# Recognizing an acidic surface on an AsnC family protein

A surface rich in carboxylates poses a chemical problem: its charged groups are well solvated, and a binder that covers them must make up for the water it displaces. The site examined here, on an AsnC family protein from Paracoccus, mixed such groups with tyrosine rings across a helix, a loop and neighboring strands. The binder was a nanobody. All structures and effects on binding were computational predictions, and none was measured.

Target sequence: MRPVFVQFRCVPGQTYAVADAIYEREIVSELYSTSGDYDLMAKVYIPEDEDVGHYLSENLFGIDGIMRTLTTMTFKAF

Starting nanobody: DVQLVESGGGLVQAGGSLRVSCAASGRLSKYGSMGWFRQAPGKEREFVAAITWRRGRTYYADSVKGRFTISRDSAKNTVYLQMNSLKPEDTAVYYCAALDRGFAFSNFEEDRVNYWGQGTQVTVSS

Modelled complex:
């Protein structure tokens, strides 16, 4: 099982509520607030037999207060 | 503060089964997790399994997947590791771990563990 990294741009003032909702889904091992174009960065472990896009949409992308996301796939851990 | 106490370790023959338990005293975070790491003599501590507290999502190291099952009893604040088809390579001290938020899935994430147990020895003889 390899991680996928997801960055979230949140509605201003809603970042902490979004972070709480993300943690509640219990698929995120780590979650950080970040500077730059995005507000949050999550490390997500996806079951090997799941479609990444479907899994993220089903579990994360429906949370109120998310404006946009960027998903970074991983291939090899060094 | 959370205190973790392991039990159930011991000596078992290869191919056998053993169940270890970890009881938590104190308040567990609602978005947290509990799990197991192990350390064999002369080796670094490695991730074994984790379970998230509210939803019960489970995560396993590849070396134990299909042989080990992690579960929890929320009423007893206890997690269990059922270890089947044991091999000599499974010989280690098994440490209970808890995180206040998120979970640790890999060997490199042990620094994120908030609370450790003292460990219980599991020895698998050939």
């Amino acid at each position: 099982m390899r991680p996928v990294f997801v960055q979230f741009r949140c509605v201003p003032g809603q970042t902490y509520a979004v972070a709480d909702a993300i943690y509640e889904r219990e698929i995120v091992s780590e979650l950080y607030s970040t500077s730059g174009d995005y507000d949050l960065m999550a490390k997500v472990y996806i079951p090997e037999d799941e479609d990444v896009g479907h899994y993220l949409s089903e579990n994360l992308f429906g949370i109120d207060g998310i404006m946009r996301t960027l998903t970074t796939m991983t291939f090899k851990a060094f | 503060d959370v205190q973790l106490v392991e039990s159930g370790g011991g000596l078992v023959q290869a191919g056998g089964s053993l169940r270890v338990s970890c009881a938590a005293s104190g308040r567990l975070s609602k978005y947290g997790s509990m799990g197991w790491f192990r350390q064999a003599p002369g080796k670094e501590r490695e991730f074994v399994a984790a379970i998230t507290w509210r939803r019960g999502r489970t995560y396993y190291a590849d070396s134990v997947k299909g042989r080990f099952t992690i579960s929890r009893d929320s009423a007893k604040n206890t997690v269990y590791l059922q270890m089947n088809s044991l091999k000599p390579e499974d010989t280690a001290v098994y440490y209970c771990a808890a995180l206040d938020r998120g979970f640790a899935f890999s060997n490199f994430e042990e620094d994120r563990v908030n609370y450790w147990g003292q460990g219980t020895q599991v020895t698998v003889s050939s």

Residues were numbered sequentially along each chain, not by an antibody scheme. In each round, a script made replacements in the nanobody, and the variant was compared with the reference, the best design up to that point.

## The target's Glu26 loop and adjoining strand

Round 1 put serine in place of Arg57, asparagine in place of Arg101 and tyrosine in place of Glu109. Arg57, in CDR2, had lain against target Glu26 and Ile27 and hydrogen-bonded to Asn59 and the Arg25 backbone. In CDR3, Arg101 had rested on target Tyr23, while Glu109 had formed a salt bridge with Lys43 and a hydrogen bond with Tyr45. The variant ranked far worse. It had no reliable modelled pose, perhaps because polar anchors on both loops were removed together.

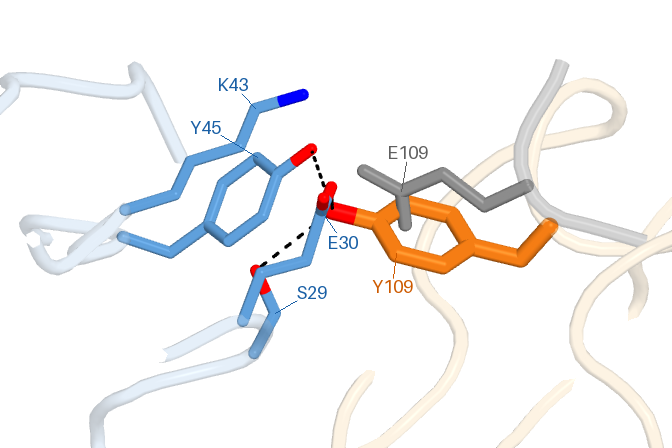
Tyrosine (orange, new) in place of Glu109 (gray, old), with target Ser29, Glu30, Lys43 and Tyr45 in blue. In every panel, a dashed line is a polar contact in that particular model; a bond that most other predictions lack is treated as absent in the text.

Round 2 placed alanine at both Arg55 and Tyr59, and asparagine at Phe103. Arg55 had paired with target Glu24 and lain along Arg25 and Glu26, and Tyr59 had touched target Met1 and hydrogen-bonded to the Glu26 backbone. Phe103 had covered target Ile27, Val28, Ser29 and Tyr45, with a main-chain hydrogen bond to Ser29. Predicted affinity was much lower. The binding mode became uncertain, plausibly because the smaller side chains covered too little surface.

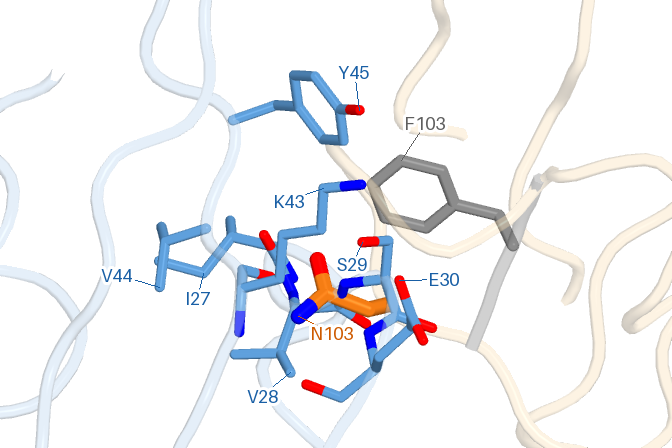
Asparagine in place of Phe103, overlaid on the earlier pose, near target Ile27, Val28, Ser29 and Tyr45.

In round 3, methionine stood in place of both Phe103 and Tyr31, a CDR1 residue that had lain against target Asp20, Tyr23 and Glu24. This pair was predicted to diminish binding greatly. No trustworthy complex emerged, suggesting that flexible nonpolar chains could not substitute for both rings at once.

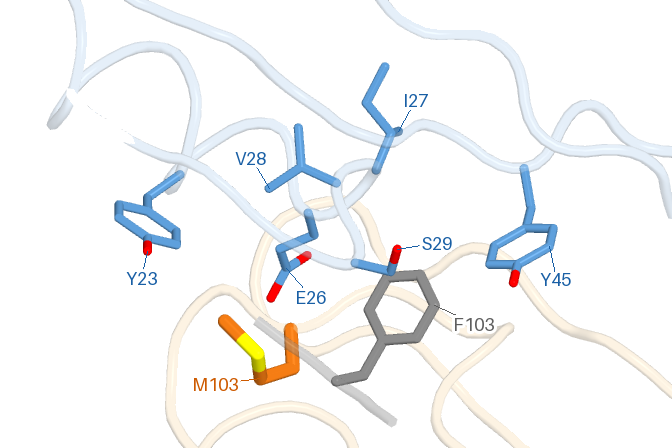
Methionine in place of Phe103, near target Ile27, Val28, Ser29 and Tyr45.

Round 4 introduced valine in place of Thr52, which had hydrogen-bonded to target Glu26, and tyrosine in place of Arg112, which had paired with target Glu30 and bonded to the Ser29 backbone. By the score, the result was far inferior. Its placement was unresolved. Valine resembles threonine in size but lacks the hydroxyl, so it may have left Glu26 short of a partner.

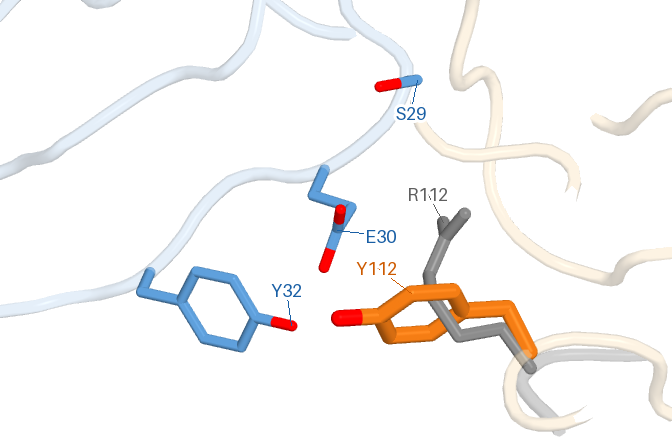
Tyrosine in place of Arg112, overlaid on the earlier pose, near target Ser29, Glu30 and Tyr32.

## The target strand at Ser29 and Glu30

Round 5 tried threonine in place of Phe103 and serine in place of Arg112, the binder's partners for target Ser29 and Glu30. The variant ranked worse. Thr103 only grazed target Val28 and Ser29, and Ser112 hardly reached Glu30. Binder Phe105 gained contact with target Ser29 and binder Ser106 bonded to Tyr45, but these additions apparently did not cover the losses.

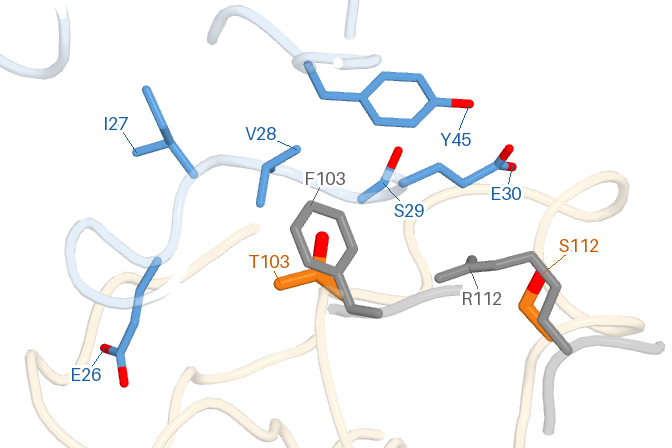
Threonine in place of Phe103 and serine in place of Arg112, with target Ile27, Val28, Ser29, Glu30 and Tyr45.

Round 6 combined aspartate in place of Arg55, glycine in place of Arg101 and isoleucine in place of Phe103, altering the contacts with target Glu24, Tyr23 and the Ser29 strand, respectively. Predicted affinity fell steeply. No dependable pose was found, though repulsion between the new aspartate and target Glu24 was one plausible cause.

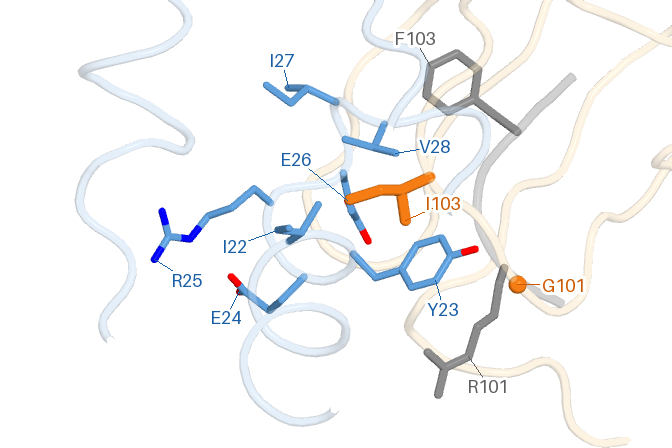
Isoleucine in place of Phe103 and glycine in place of Arg101, overlaid on the earlier pose, with target Tyr23, Ile27 and Val28.

For round 7, leucine took the place of Tyr31 on the target helix, glycine that of Arg57 beside the Glu26 loop, and asparagine that of Phe103 on the strand. The design ranked much worse. Its orientation was uncertain, and with all three regions altered, no single replacement could be blamed.

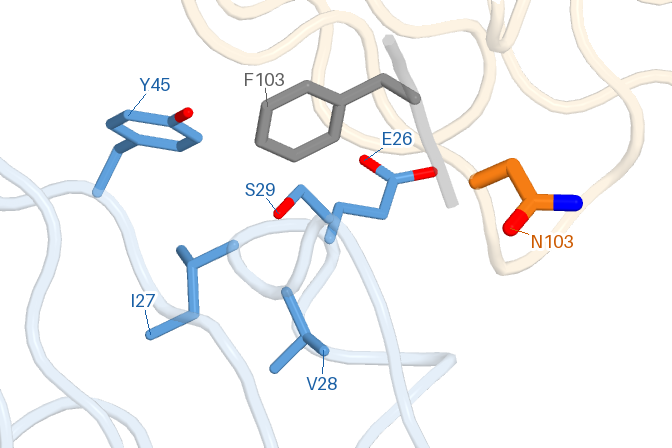
Asparagine in place of Phe103, near target Glu26, Ile27, Val28, Ser29 and Tyr45.

Round 8 brought alanine in place of Gly32, which had only brushed target Glu26, and isoleucine in place of Arg112, the salt-bridge partner of target Glu30. The pair was predicted to boost binding, and the variant became the reference. Ile112 touched Glu30 without the former polar bonds, Ala32 still made only slight contact, and binder Glu109 now also leaned on target Tyr45. The contacts did not clearly explain the gain, although alanine may have stiffened CDR1.

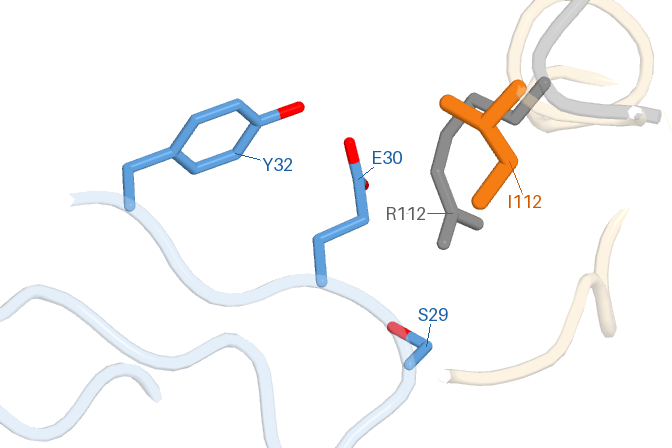
Isoleucine in place of Arg112, near target Ser29, Glu30 and Tyr32.

## The target helix and the patch around Met1

Round 9 put methionine in place of Tyr31, tryptophan in place of Tyr59 and leucine in place of Phe105. In the reference, Tyr31 had hydrogen-bonded to target Asp20 while covering Tyr23 and Glu24. Tyr59 had met target Met1 and the Glu26 backbone, and Phe105 had touched Met1 and Tyr45. Predicted affinity was higher, so all three replacements were carried forward.

Met31 lost target Asp20 but kept Tyr23 and Glu24, and Leu105 preserved its predecessor's contacts. Trp59 gave up the backbone hydrogen bond and spread over target Met1, Tyr45, Ile46 and Pro47. Binder Phe47 also reached Met1, and binder Arg54 paired with Glu24. Broader nonpolar burial by the indole was a likely contributor, though it was not isolated.

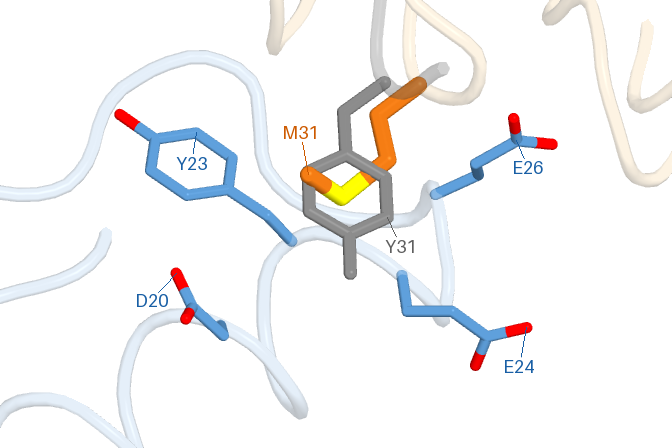
Methionine in place of Tyr31, near target Asp20, Tyr23 and Glu24.

Round 10 tested glutamine in place of Met31, which had covered target Tyr23 and Glu24, and aspartate in place of Glu109, the partner of target Lys43 and Tyr45. The variant was markedly inferior by the score. Gln31 retained only Tyr23, Asp109 made no stable contact, and binder Phe47 and Leu105 lost target Met1, although binder Arg57 gained a bond to the Glu26 backbone. Aspartate keeps the charge of glutamate but is one methylene shorter, so reach probably mattered.

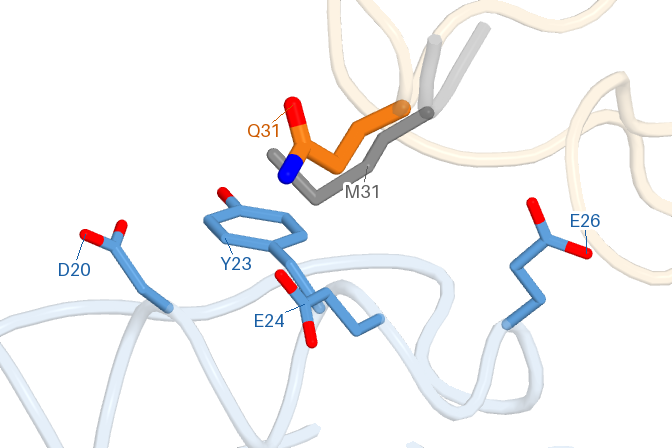
Glutamine in place of Met31, near target Asp20, Tyr23 and Glu24.

## The surface around target Ile27 and Tyr45

Round 11 used glutamine in place of Arg57, leucine in place of Phe103 and aspartate in place of Glu109. The first two had shared target Ile27, and the latter two Tyr45. These replacements were predicted to diminish binding sharply. The complex could not be modelled with confidence. Each shortened a contacting side chain, so broadly similar chemistry seemed insufficient.

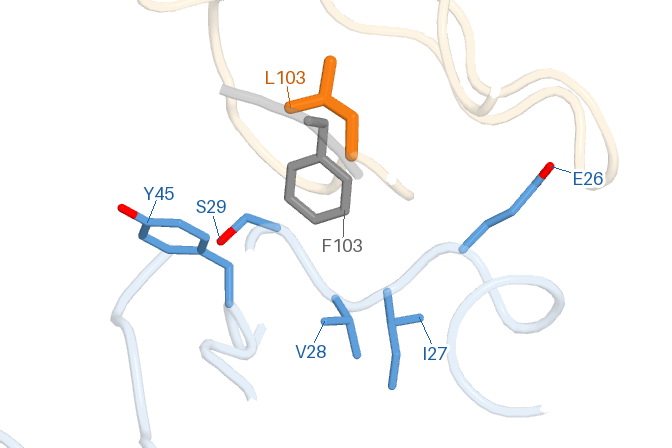
Leucine in place of Phe103, near target Ile27, Val28, Ser29 and Tyr45.

In round 12, tyrosine stood in place of Trp59, asparagine in place of Phe103 and leucine in place of Glu109. All three old residues had touched target Tyr45. The variant ranked far below the reference, without a credible pose. Because Tyr59 had been compatible with a defined interface earlier, suspicion fell more on the lost phenyl ring and carboxylate.

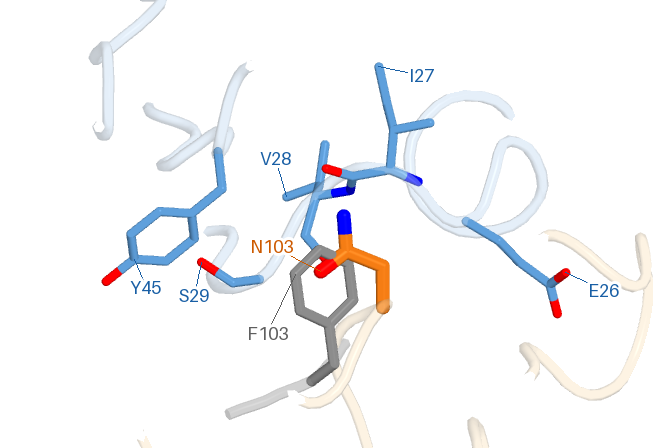
Asparagine in place of Phe103, with target Ile27, Val28, Ser29 and Tyr45.

## The turn from target Tyr23 to Glu26

Round 13 placed histidine at Met31, asparagine at Thr52 and methionine at Arg101. Met31 and Arg101 had both rested on target Tyr23, Arg101 by now also paired with Asp20, and Thr52 had bonded to Glu26. Predicted affinity dropped greatly. No clear binding mode remained. Methionine could not supply the salt bridge, and asparagine may have offered its hydrogen bond at an unsuitable angle.

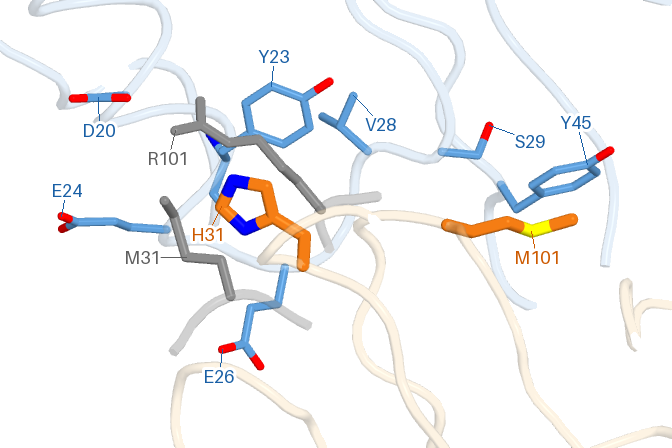
Histidine in place of Met31 and methionine in place of Arg101, with target Asp20, Tyr23 and Glu24.

Round 14 introduced valine in place of Thr52, aspartate in place of Gly56 and serine in place of Arg57. All had contacted target Glu26, the glycine only faintly. The score judged this design far inferior. Its pose was doubtful, but removing a hydroxyl and a positive charge while adding an acid would be expected to disfavor a nearby glutamate.

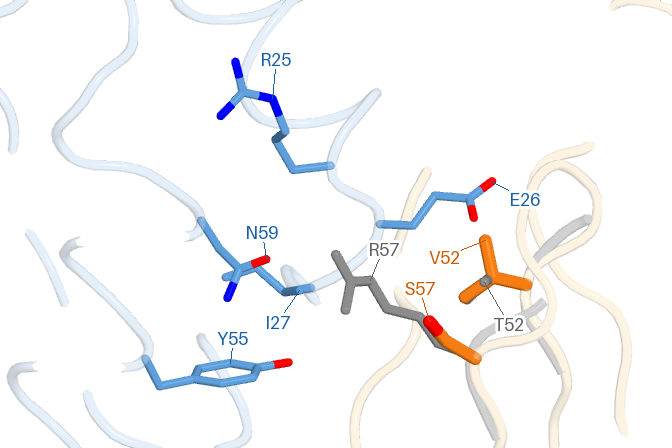
Serine in place of Arg57 and valine in place of Thr52, overlaid on the earlier pose, with target Arg25, Glu26, Ile27 and Asn59.

Round 15 set aspartate in place of Arg55, valine in place of Gly102 and glycine in place of Phe103. Arg55 had paired with target Glu24, while Gly102 had skimmed target Tyr23, Val28 and Ser29 beside the strand-covering Phe103. The variant ranked much worse and could not be placed reliably. Besides the charge reversal, shifting bulk from position 103 to 102 may have distorted CDR3.

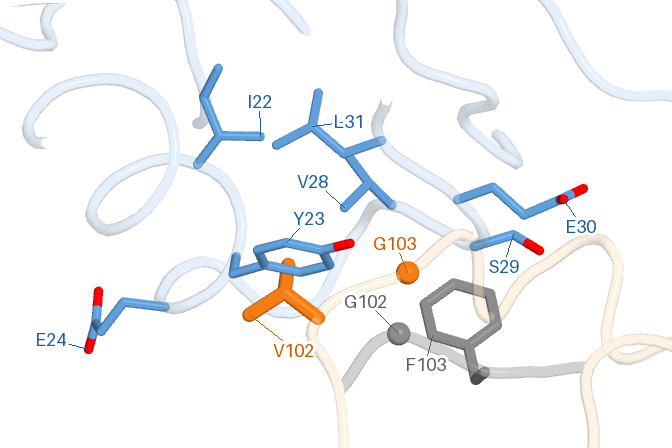
Glycine in place of Phe103 and valine in place of Gly102, overlaid on the earlier pose, with target Tyr23, Val28 and Ser29.

## The target's acidic side chains and their neighbors

Round 16 paired isoleucine in place of Ala32, which had brushed target Glu26, with glutamine in place of Arg55, which had engaged Glu24 through Glu26. Binding was predicted to diminish substantially. The model gave no secure arrangement. Glutamine eliminated the unfavorable like-charge approach to target Arg25 but also the salt bridge to Glu24, and isoleucine may have crowded CDR1.

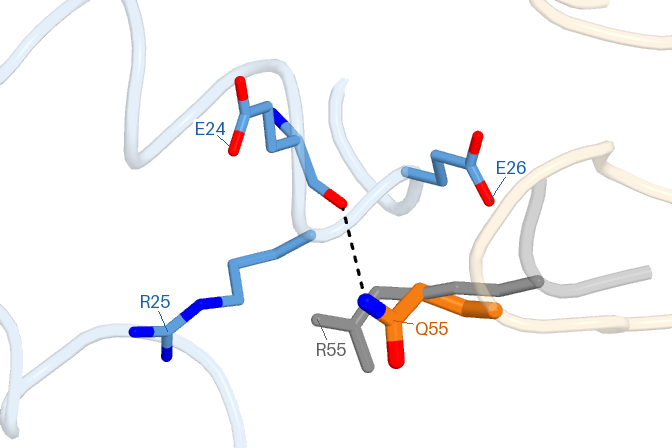
Glutamine in place of Arg55, near target Glu24, Arg25 and Glu26.

Round 17 put lysine in place of Arg54, isoleucine in place of Phe103 and alanine in place of Glu109, the respective partners of target Glu24, the Ser29 strand and Lys43. Predicted affinity was far lower. Lys54 kept the salt bridge, but Ile103 touched only Ser29, without the main-chain hydrogen bond, and Ala109 made no lasting contact. Binder Met31 lost the target helix and Trp59 lost target Tyr45, suggesting that the CDR3 replacements had loosened the wider interface.

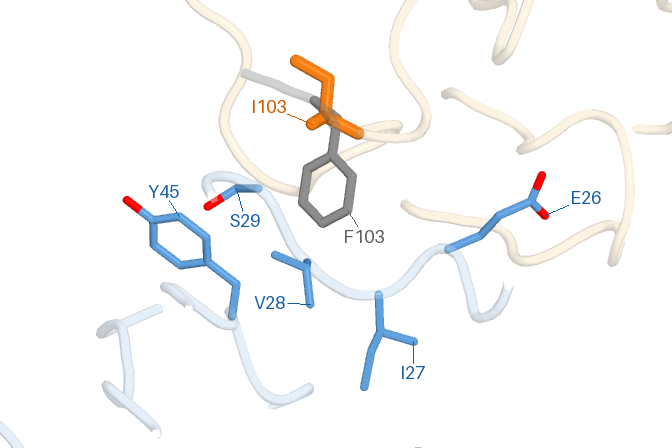
Isoleucine in place of Phe103, near target Ile27, Val28, Ser29 and Tyr45.

Round 18 brought tyrosine in place of Met31, glutamate in place of Phe108 and arginine in place of Ile112. Met31 had touched target Tyr23 and Glu24, Ile112 had touched Glu30, and Phe108 had lacked a stable target contact. The variant ranked better and became the reference. Tyr31 regained its hydrogen bond to target Asp20, and Arg112 its bonds to Glu30 and the Ser29 backbone. Glu108 stayed clear of the target, and binder Arg54 drew away from Glu24. The restored polar bonds were a likely explanation, although an indirect effect of Glu108 was not excluded.

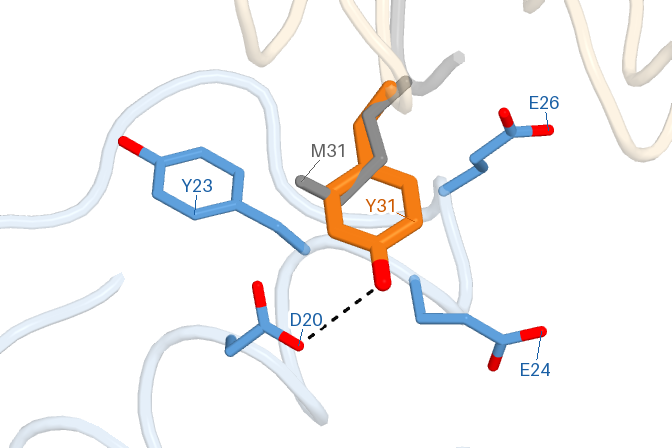
Tyrosine in place of Met31, near target Asp20, Tyr23 and Glu24.

## What the target asked of a binder

The design from round 18 was the best overall, ranking far better than the start, with a confidently predicted interface. It differed by alanine in place of Gly32, tryptophan in place of Tyr59, leucine in place of Phe105 and glutamate in place of Phe108.

Final nanobody: DVQLVESGGGLVQAGGSLRVSCAASGRLSKYASMGWFRQAPGKEREFVAAITWRRGRTWYADSVKGRFTISRDSAKNTVYLQMNSLKPEDTAVYYCAALDRGFALSNEEEDRVNYWGQGTQVTVSS

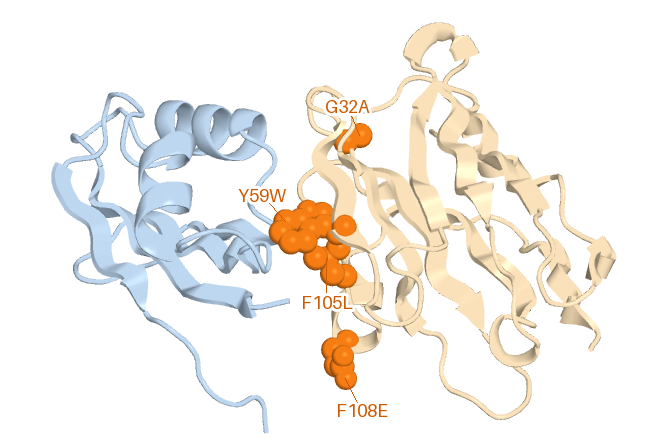
The final complex, with the target pale blue, the binder pale orange and side chains differing from the start as orange spheres.

Since replacements always came in groups, preferences at single positions remained inferences. The predictions favored hydrogen-bond donors and positive charge against the target's Glu24 to Glu26 segment, supplied by binder Thr52, Arg55 and Arg57, with binder Arg101 resting on target Tyr23. Along the strands, they favored a phenyl ring at binder position 103 and a full-length glutamate at 109 to reach target Lys43 and Tyr45. The patch around target Met1 suited nonpolar side chains, namely binder Trp59 and Leu105. Binder Tyr31 and Arg112 complemented target Asp20 and Glu30 in the best design, although methionine and isoleucine, respectively, had been tolerated.

The predictions argued against acids at binder positions 55 and 56, and against a bulky residue at 32. Above all, they disfavored giving up Thr52, Arg55, Arg57, Arg101, Phe103 or Glu109, since every variant that replaced one of these ranked below its reference.